Biochemist: The target is a death-on-curing family toxin from a type II toxin-antitoxin system of Meiothermus sp.

Target sequence: MPSPNSKEKYWYRYRGYQYPTVAYVEILHEAVIKEAGGLPGIKDQGLLDSAMHAPVRAVGGEDLYPTFFAKVAALGYFIARNHPFADGNKRTSFAVMADVLEKNGYYLQWEVSTATLIMPLLAAGHLEISGLRFALLHGCDLDTADDSL

Starting nanobody: QVQLVESGGGLVQPGGSLRLSCAASGFIYGAFILGWFRQDPGKEREFVAALSWYDGSTAYADSVKGRFTISRDNAKNTLYLQMNNPKPEDTAVYYCARKLWLDDGLGAEYFRYWGQGTQVTVSS

Structure prediction before any mutation:
Amino acid sequence: MPSPNSKEKYWYRYRGYQYPTVAYVEILHEAVIKEAGGLPGIKDQGLLDSAMHAPVRAVGGEDLYPTFFAKVAALGYFIARNHPFADGNKRTSFAVMADVLEKNGYYLQWEVSTATLIMPLLAAGHLEISGLRFALLHGCDLDTADDSL
Amino acid sequence: QVQLVESGGGLVQPGGSLRLSCAASGFIYGAFILGWFRQDPGKEREFVAALSWYDGSTAYADSVKGRFTISRDNAKNTLYLQMNNPKPEDTAVYYCARKLWLDDGLGAEYFRYWGQGTQVTVSS
């Protein structure tokens, strides 16, 4: 059952939203491997740390990914593209985006078949962060032209 | 999209048995908990049992321990509640619900996805 002793071990707050820690995504990856198969473990810790830092990355005092959905897209993008895990990078990318959205009160309404079309495009470099943000907004039934999200 | 569909409710006699099912679809990957709640008219939903999809651990309300068993079928993405020796006070609408695994307790306020419910009536 849930571990009540480390509330902030798995989630942190930044600019009004909650984002996952490295510890959270490691457990999520383990669950993905248990369900779908593949090699367990982290292939490159630096790439994982870099991907998980995306929501708070700033240049000159300005967030590199300025909106919530851009930050979620960046998280998913870097996990899928940089392959920090031995296996399951696409599935972990999808799962982390869905969980971050759910934690913050959004439903990602993609069917599994939709995810199986989008995630390979993302991993192959054919879908960029801005396109992924668009797809996430659409998948949550939100106005894709809303620049504040 | 996450969908939860309960089935298996109905009329059961005291001392009999009934098995409820909850078919989960959509985002069934990851570290989450599925649970059963029940509700009498005019009352709040009451926790019955929960099962972690991540590690298989379970929790039960004291009122059902030793009588009800929660279980799953990973291949079918289906949660079960085996109700043995039901009592008239177990009469309620039973709901399947889902929450993220980490950080929070098992109160109804932590469960984000809910089924439509299935009625269980235990005859007197």

Structural biologist: Every structure and binding outcome here is a computed prediction, not an assay result.

Biochemist: Numbering each chain sequentially, the first step puts leucine in place of the binder's Ala31, in CDR1. Does it bind more tightly or more loosely?

Structural biologist: Neither; predicted binding is about the same, so the starting design remains the baseline. Alanine grazes the target's helical Ile27, Leu28 and Ala31, while leucine packs against Leu28. The backbone of binder Gly30 gains a hydrogen bond to target Glu35, but binder Tyr54 loses one to Glu30, so the changes may cancel.

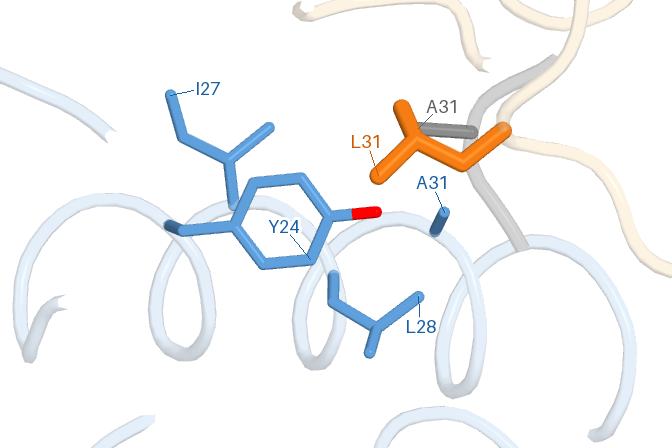
Leucine in place of binder Ala31, with the old side chain gray, the new one orange, and target Tyr24, Ile27, Leu28 and Ala31 blue. Here and below, any dashes link polar atoms that lie close in one sampled model; the text follows the consensus of the predictions, so the two can differ.

Biochemist: Does serine in place of Tyr29, also in the binder's CDR1, damage binding?

Structural biologist: It doesn't; predicted binding improves, and this becomes the baseline. Tyrosine rests against target Glu35, whereas serine only brushes Leu28, Ala31, Val32 and Glu35. Binder Arg112 also picks up target Tyr107. Perhaps a small side chain lets the loop settle more comfortably against the helix.

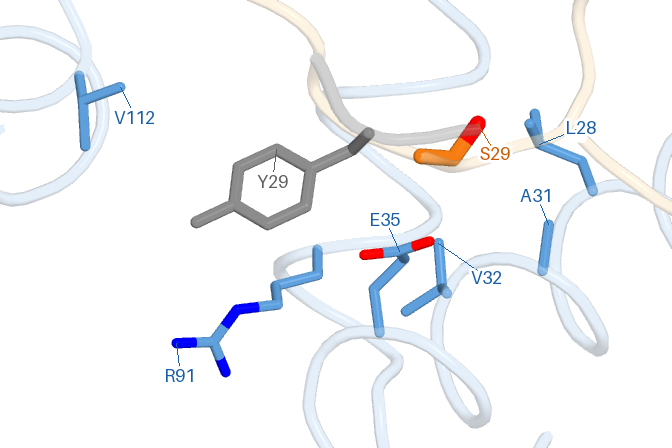
Serine in place of binder Tyr29, near target Leu28, Ala31, Val32 and Glu35.

Biochemist: Up, down or flat for glutamine in place of the binder's Arg98, in CDR3?

Structural biologist: Sharply down in the prediction. Arginine forms a salt bridge with target Glu102, and with glutamine the binder has no reliable placement. Glutamine is polar but uncharged, which suggests that the charge pairing matters.

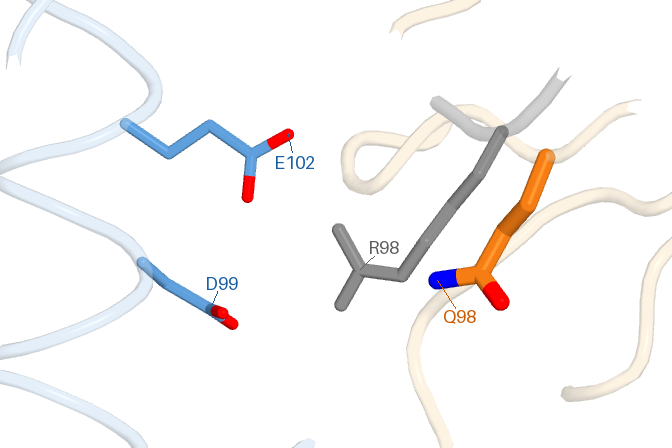
Glutamine in place of binder Arg98, with target Asp99 and Glu102.

Biochemist: Which binds more strongly, the baseline or tryptophan in place of Tyr54, in the binder's CDR2?

Structural biologist: The baseline, by prediction. Tyrosine lies against target Glu30 and Ala31, hydrogen-bonds to Glu30, and makes a backbone hydrogen bond with Lys34. Tryptophan packs against Ile27 and Ala31 but makes neither bond. Binder Trp101 gains contact with target Tyr10, yet that apparently cannot replace the polar interactions.

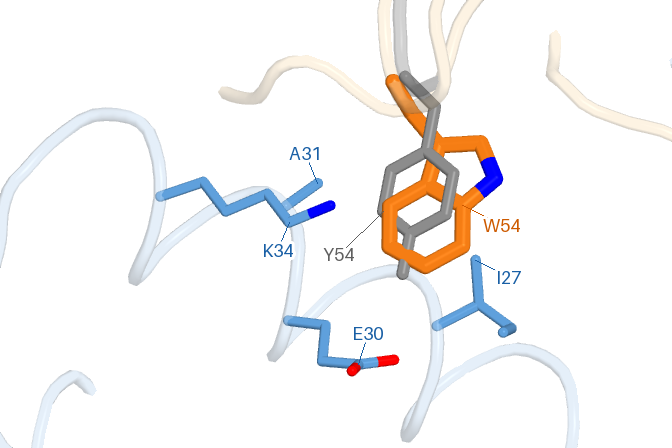
Tryptophan in place of binder Tyr54, with target Ile27, Glu30, Ala31 and Lys34.

Biochemist: Is binding tighter or looser with glutamate in place of Leu100, in the binder's CDR3?

Structural biologist: Much looser, as modelled. Leucine nestles among target Trp11, Asp99, Glu102 and Lys103, while the glutamate variant finds no convincing pose. It probably gives up hydrophobic packing and brings a negative charge too close to two acidic residues.

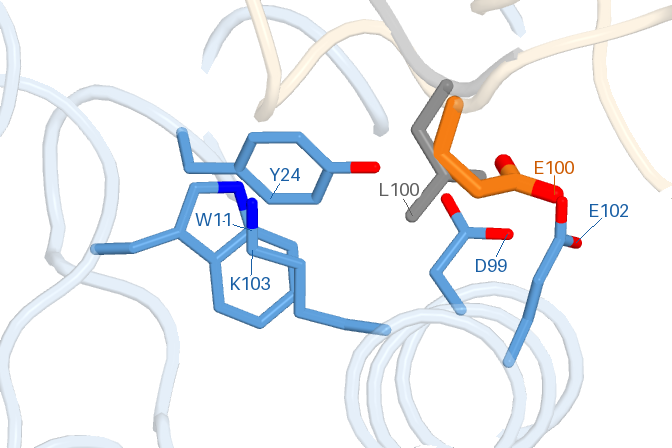
Glutamate in place of binder Leu100, laid onto the earlier pose, with target Trp11, Asp99, Glu102 and Lys103.

Biochemist: Does serine in place of Asp103, in the same binder loop, hurt?

Structural biologist: It does; predicted binding suffers badly, and the docking becomes uncertain. In the baseline, aspartate only skims target Pro2, Ser6 and Lys7, so its contacts don't explain this. It pairs with target Lys103 in the starting design, so its charge may matter, or it may shape the loop.

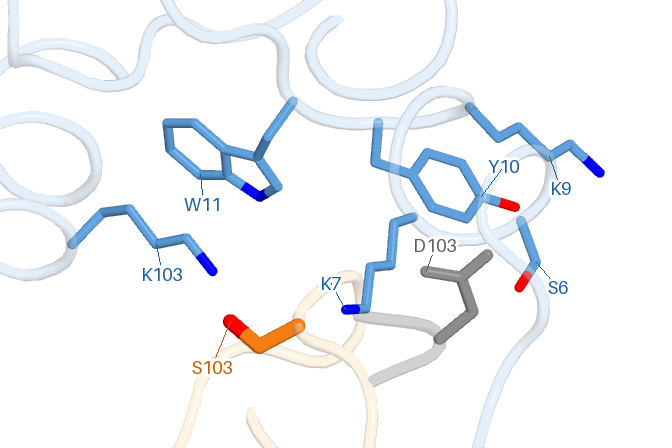
Serine in place of binder Asp103, laid onto the earlier pose, with target Ser6, Lys7, Tyr10 and Lys103.

Biochemist: Now leucine in place of the binder's Ala31 with Ser29 present: up, down or flat?

Structural biologist: Up, by prediction, and it joins Ser29 in the baseline. Alanine scarcely reaches target Leu28 and Ala31, but leucine packs against Tyr24, Ile27 and Leu28, a hydrophobic patch well suited to it. Binder Leu100 does lose contact with target Trp11. The same swap is neutral alongside Tyr29, so serine may be what lets leucine reach the whole patch.

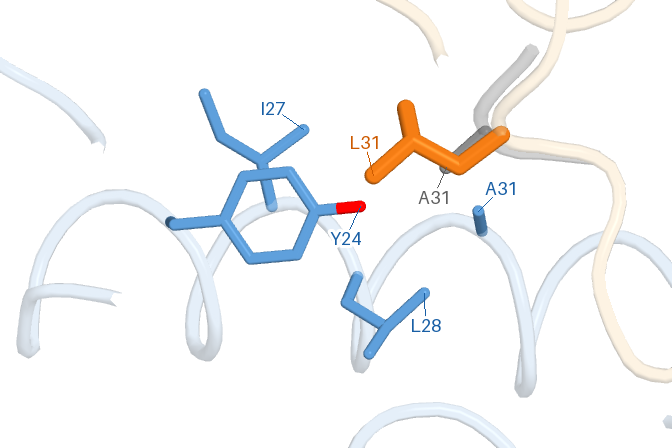
Leucine in place of binder Ala31 in the Ser29 design, with target Tyr24, Ile27, Leu28 and Ala31.

Biochemist: How does tyrosine in place of the binder's Leu31 rank against that baseline?

Structural biologist: The baseline is predicted to bind more strongly. Tyrosine leaves target Tyr24 and Ile27 for Leu28, Ala31, Val32 and Ala95, and hydrogen-bonds to Glu35. The binder shifts, gaining contacts at target Tyr107 and Gln109. However, its Ile28 loses target Ala95, and its Tyr54 loses Ile27 and the bond to Glu30. The ring seems unable to occupy leucine's spot.

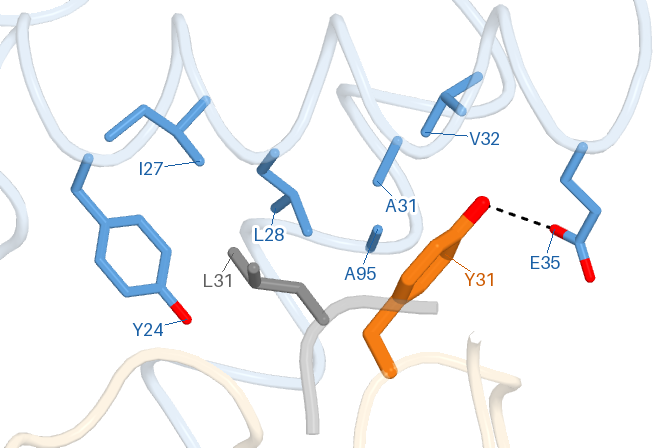
Tyrosine in place of binder Leu31, with target Tyr24, Ile27, Leu28, Val32, Glu35 and Ala95.

Biochemist: Tighter or looser with leucine in place of Tyr113, in the binder's CDR3?

Structural biologist: Looser, the prediction says. Tyrosine touches target Glu102 and Tyr107, but leucine keeps only Tyr107. Binder Arg112 loses both of those partners, and binder Ile28 loses Ala95. New contacts, including a hydrogen bond from binder Ser29 to target Asp99, don't compensate. The broad ring may help seat this end of the loop.

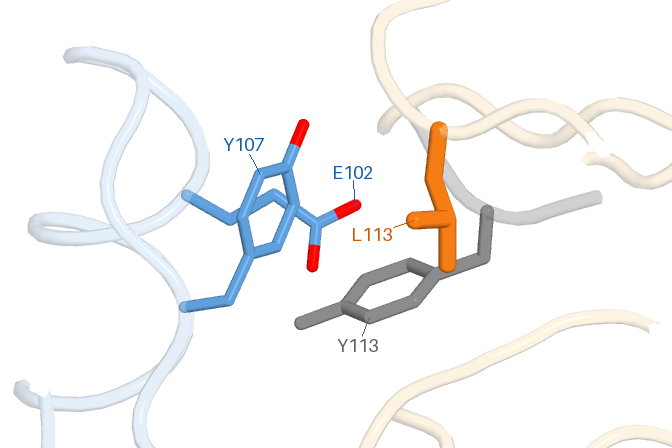
Leucine in place of binder Tyr113, with target Glu102 and Tyr107.

Biochemist: Does phenylalanine in place of the binder's Leu31 damage binding?

Structural biologist: It does; modelled binding weakens. Like tyrosine, it abandons target Tyr24 and Ile27, lies against Leu28, Ala31, Val32 and Ala95, and shifts the pose. CDR1 gains contacts at target Tyr107 and Leu108, but binder Ile28 and Tyr54 suffer the same losses as with tyrosine. That points to the ring itself as the trouble, with or without a hydroxyl.

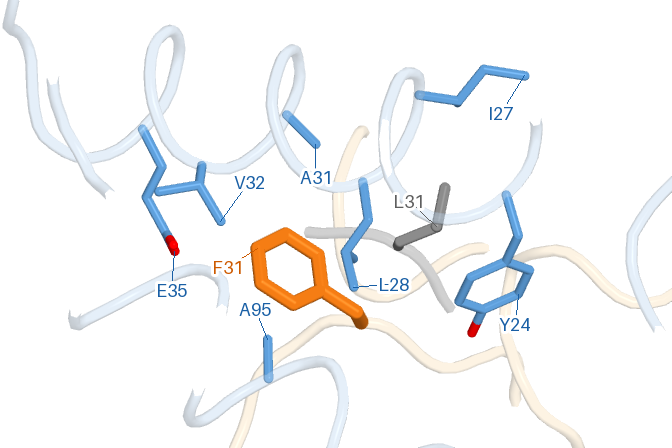
Phenylalanine in place of binder Leu31, with target Tyr24, Ile27, Leu28, Val32 and Ala95.

Biochemist: Up, down or flat for asparagine in place of Phe27, in the binder's CDR1?

Structural biologist: Far down, as computed. Neither residue makes lasting contact with the target, and binder Leu102 even gains target Tyr24, so the contacts offer no explanation. Phenylalanine here often tucks into a nanobody's own fold, so it may support CDR1 from within.

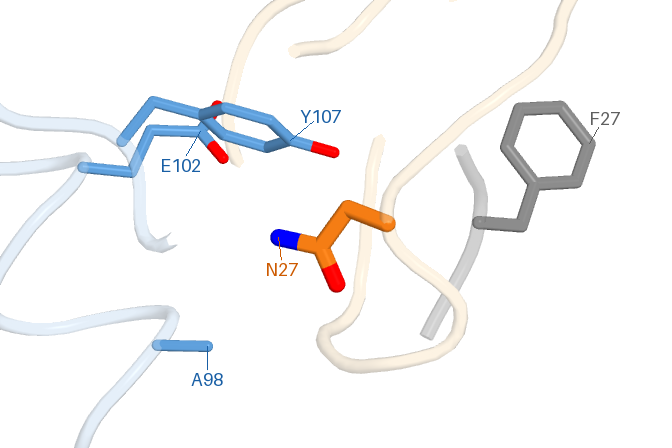
Asparagine in place of binder Phe27, with the old binder laid onto the new pose, near target Ala98, Glu102 and Tyr107.

Biochemist: Rank aspartate in place of the binder's Arg98 against the baseline.

Structural biologist: The baseline is predicted to be far stronger. The salt bridge to target Glu102 is gone, and no dependable pose emerges. Aspartate could repel that glutamate, though neutral glutamine also fares badly, so losing arginine may be enough.

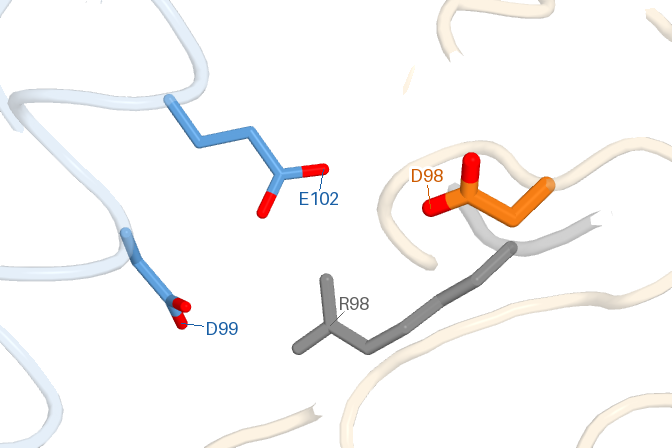
Aspartate in place of binder Arg98, with target Asp99 and Glu102.

Biochemist: Does tryptophan in place of the binder's Ser29 bind more tightly or more loosely?

Structural biologist: Much more loosely, by prediction, with no trustworthy placement. Serine sits lightly beside target Leu28, Ala31, Val32 and Ala95. Since tyrosine also does worse than serine, I infer that there is little room for bulk here.

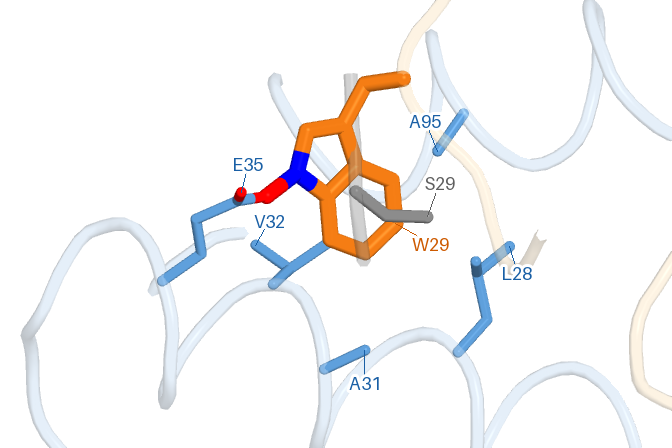
Tryptophan in place of binder Ser29, with target Leu28, Ala31, Val32 and Ala95.

Biochemist: Does methionine in place of the binder's Leu31 do any harm?

Structural biologist: It does; predicted binding falls steeply. Methionine touches target Leu28 and Ala31 but misses Tyr24 and Ile27. Binder Leu102 picks up Tyr24, while binder Tyr54 loses its backbone bond with target Lys34. Leucine's branched shape seems to count beyond its hydrophobicity, although the contacts hardly explain so large a drop.

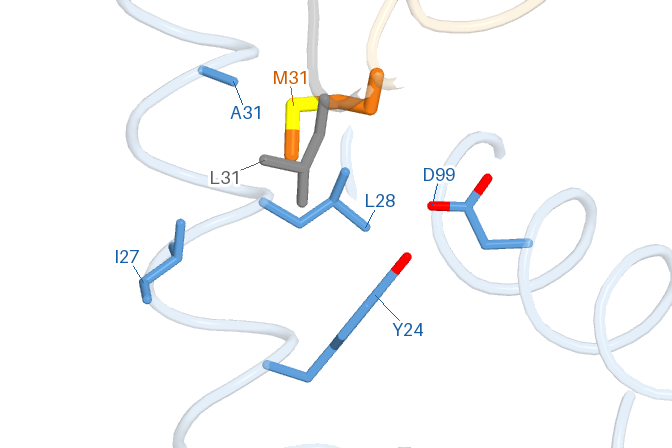
Methionine in place of binder Leu31, with target Tyr24, Ile27, Leu28 and Ala31.

Biochemist: And asparagine in place of the binder's Arg98: up, down or flat?

Structural biologist: Down a long way in the prediction, and the pose is unresolved. Short, neutral asparagine cannot form the salt bridge with target Glu102. Glutamine, aspartate and asparagine all lack arginine's reach and positive charge, which likely explains their shared outcome.

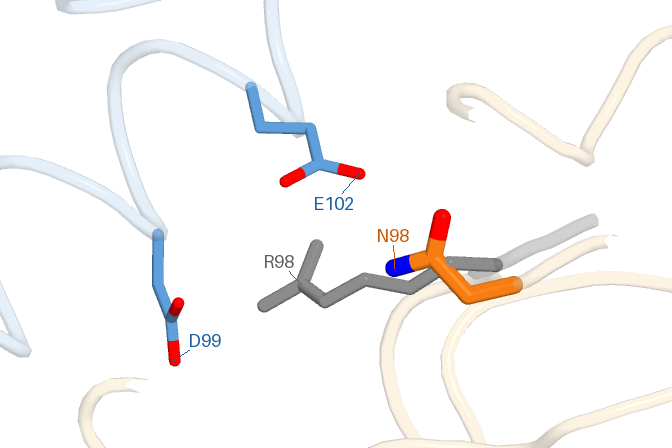
Asparagine in place of binder Arg98, with target Asp99 and Glu102.

Biochemist: Which is stronger, proline in place of the binder's Leu31 or the baseline?

Structural biologist: The baseline, by a wide predicted margin. Of leucine's three target partners, proline keeps only Leu28. The binder shifts, and its Ile28 loses target Ala95. Proline probably cannot span the patch, and its rigid backbone may distort CDR1.

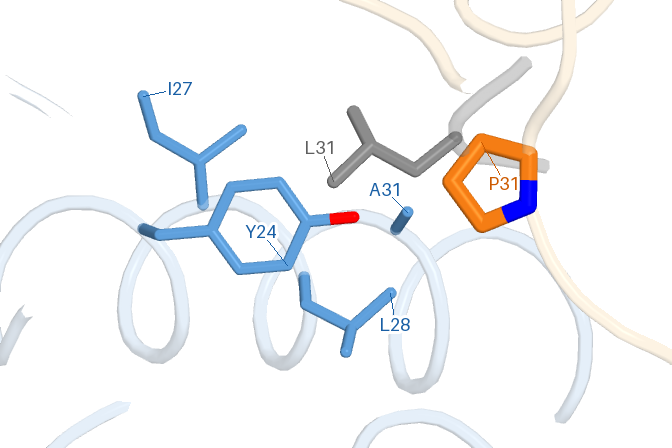
Proline in place of binder Leu31, with target Tyr24, Ile27, Leu28 and Ala31.

Biochemist: Tighter or looser with glycine in place of Leu102, in the binder's CDR3?

Structural biologist: Tighter, as modelled, so the swap is kept. Leucine packs against target Tyr10, whereas glycine merely brushes Pro2 and Tyr10. The gains lie elsewhere: binder Leu100 regains target Trp11, binder Ile28 makes a backbone hydrogen bond with Arg91, and binder Arg112 bonds to the backbone of Lys103. Less bulk or more flexibility may let the neighbouring residues settle.

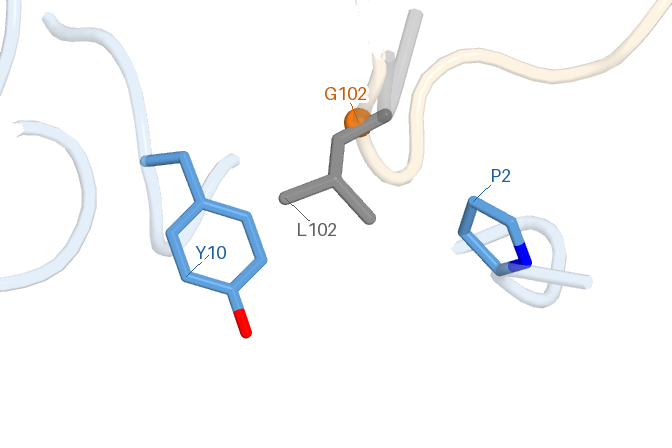
Glycine in place of binder Leu102, with target Pro2 and Tyr10.

Biochemist: Which design comes out best overall?

Structural biologist: The one with serine in place of Tyr29, leucine in place of Ala31 and glycine in place of Leu102. It is predicted to bind far better than the starting design, with a confidently modelled interface.

Final nanobody: QVQLVESGGGLVQPGGSLRLSCAASGFISGLFILGWFRQDPGKEREFVAALSWYDGSTAYADSVKGRFTISRDNAKNTLYLQMNNPKPEDTAVYYCARKLWGDDGLGAEYFRYWGQGTQVTVSS

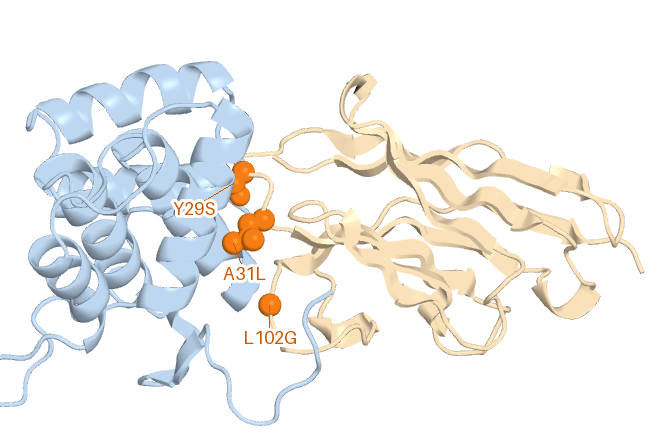
The whole final complex, with the target pale blue, the binder pale orange and the side chains that differ from the start as orange spheres.

Biochemist: What does this target want from a binder?

Structural biologist: The predictions favor three binder side chains around target Glu102: Arg98 for the salt bridge, Leu100 for hydrophobic packing, and the ring of Tyr113, which also meets target Tyr107. On the helix running from target Tyr24 to Glu35, they favor branched leucine at binder position 31, a small residue at 29, and Tyr54 for its hydrogen bond to target Glu30. They also favor glycine over leucine at binder position 102, and keeping the binder's Phe27 and Asp103 despite their limited contact.

They argue against removing the binder's positive charge at 98, placing an acid at 100, adding bulk at 29, or using tryptophan at 54. Aromatic rings, methionine and proline all do worse at 31, where even leucine helps only once position 29 is small.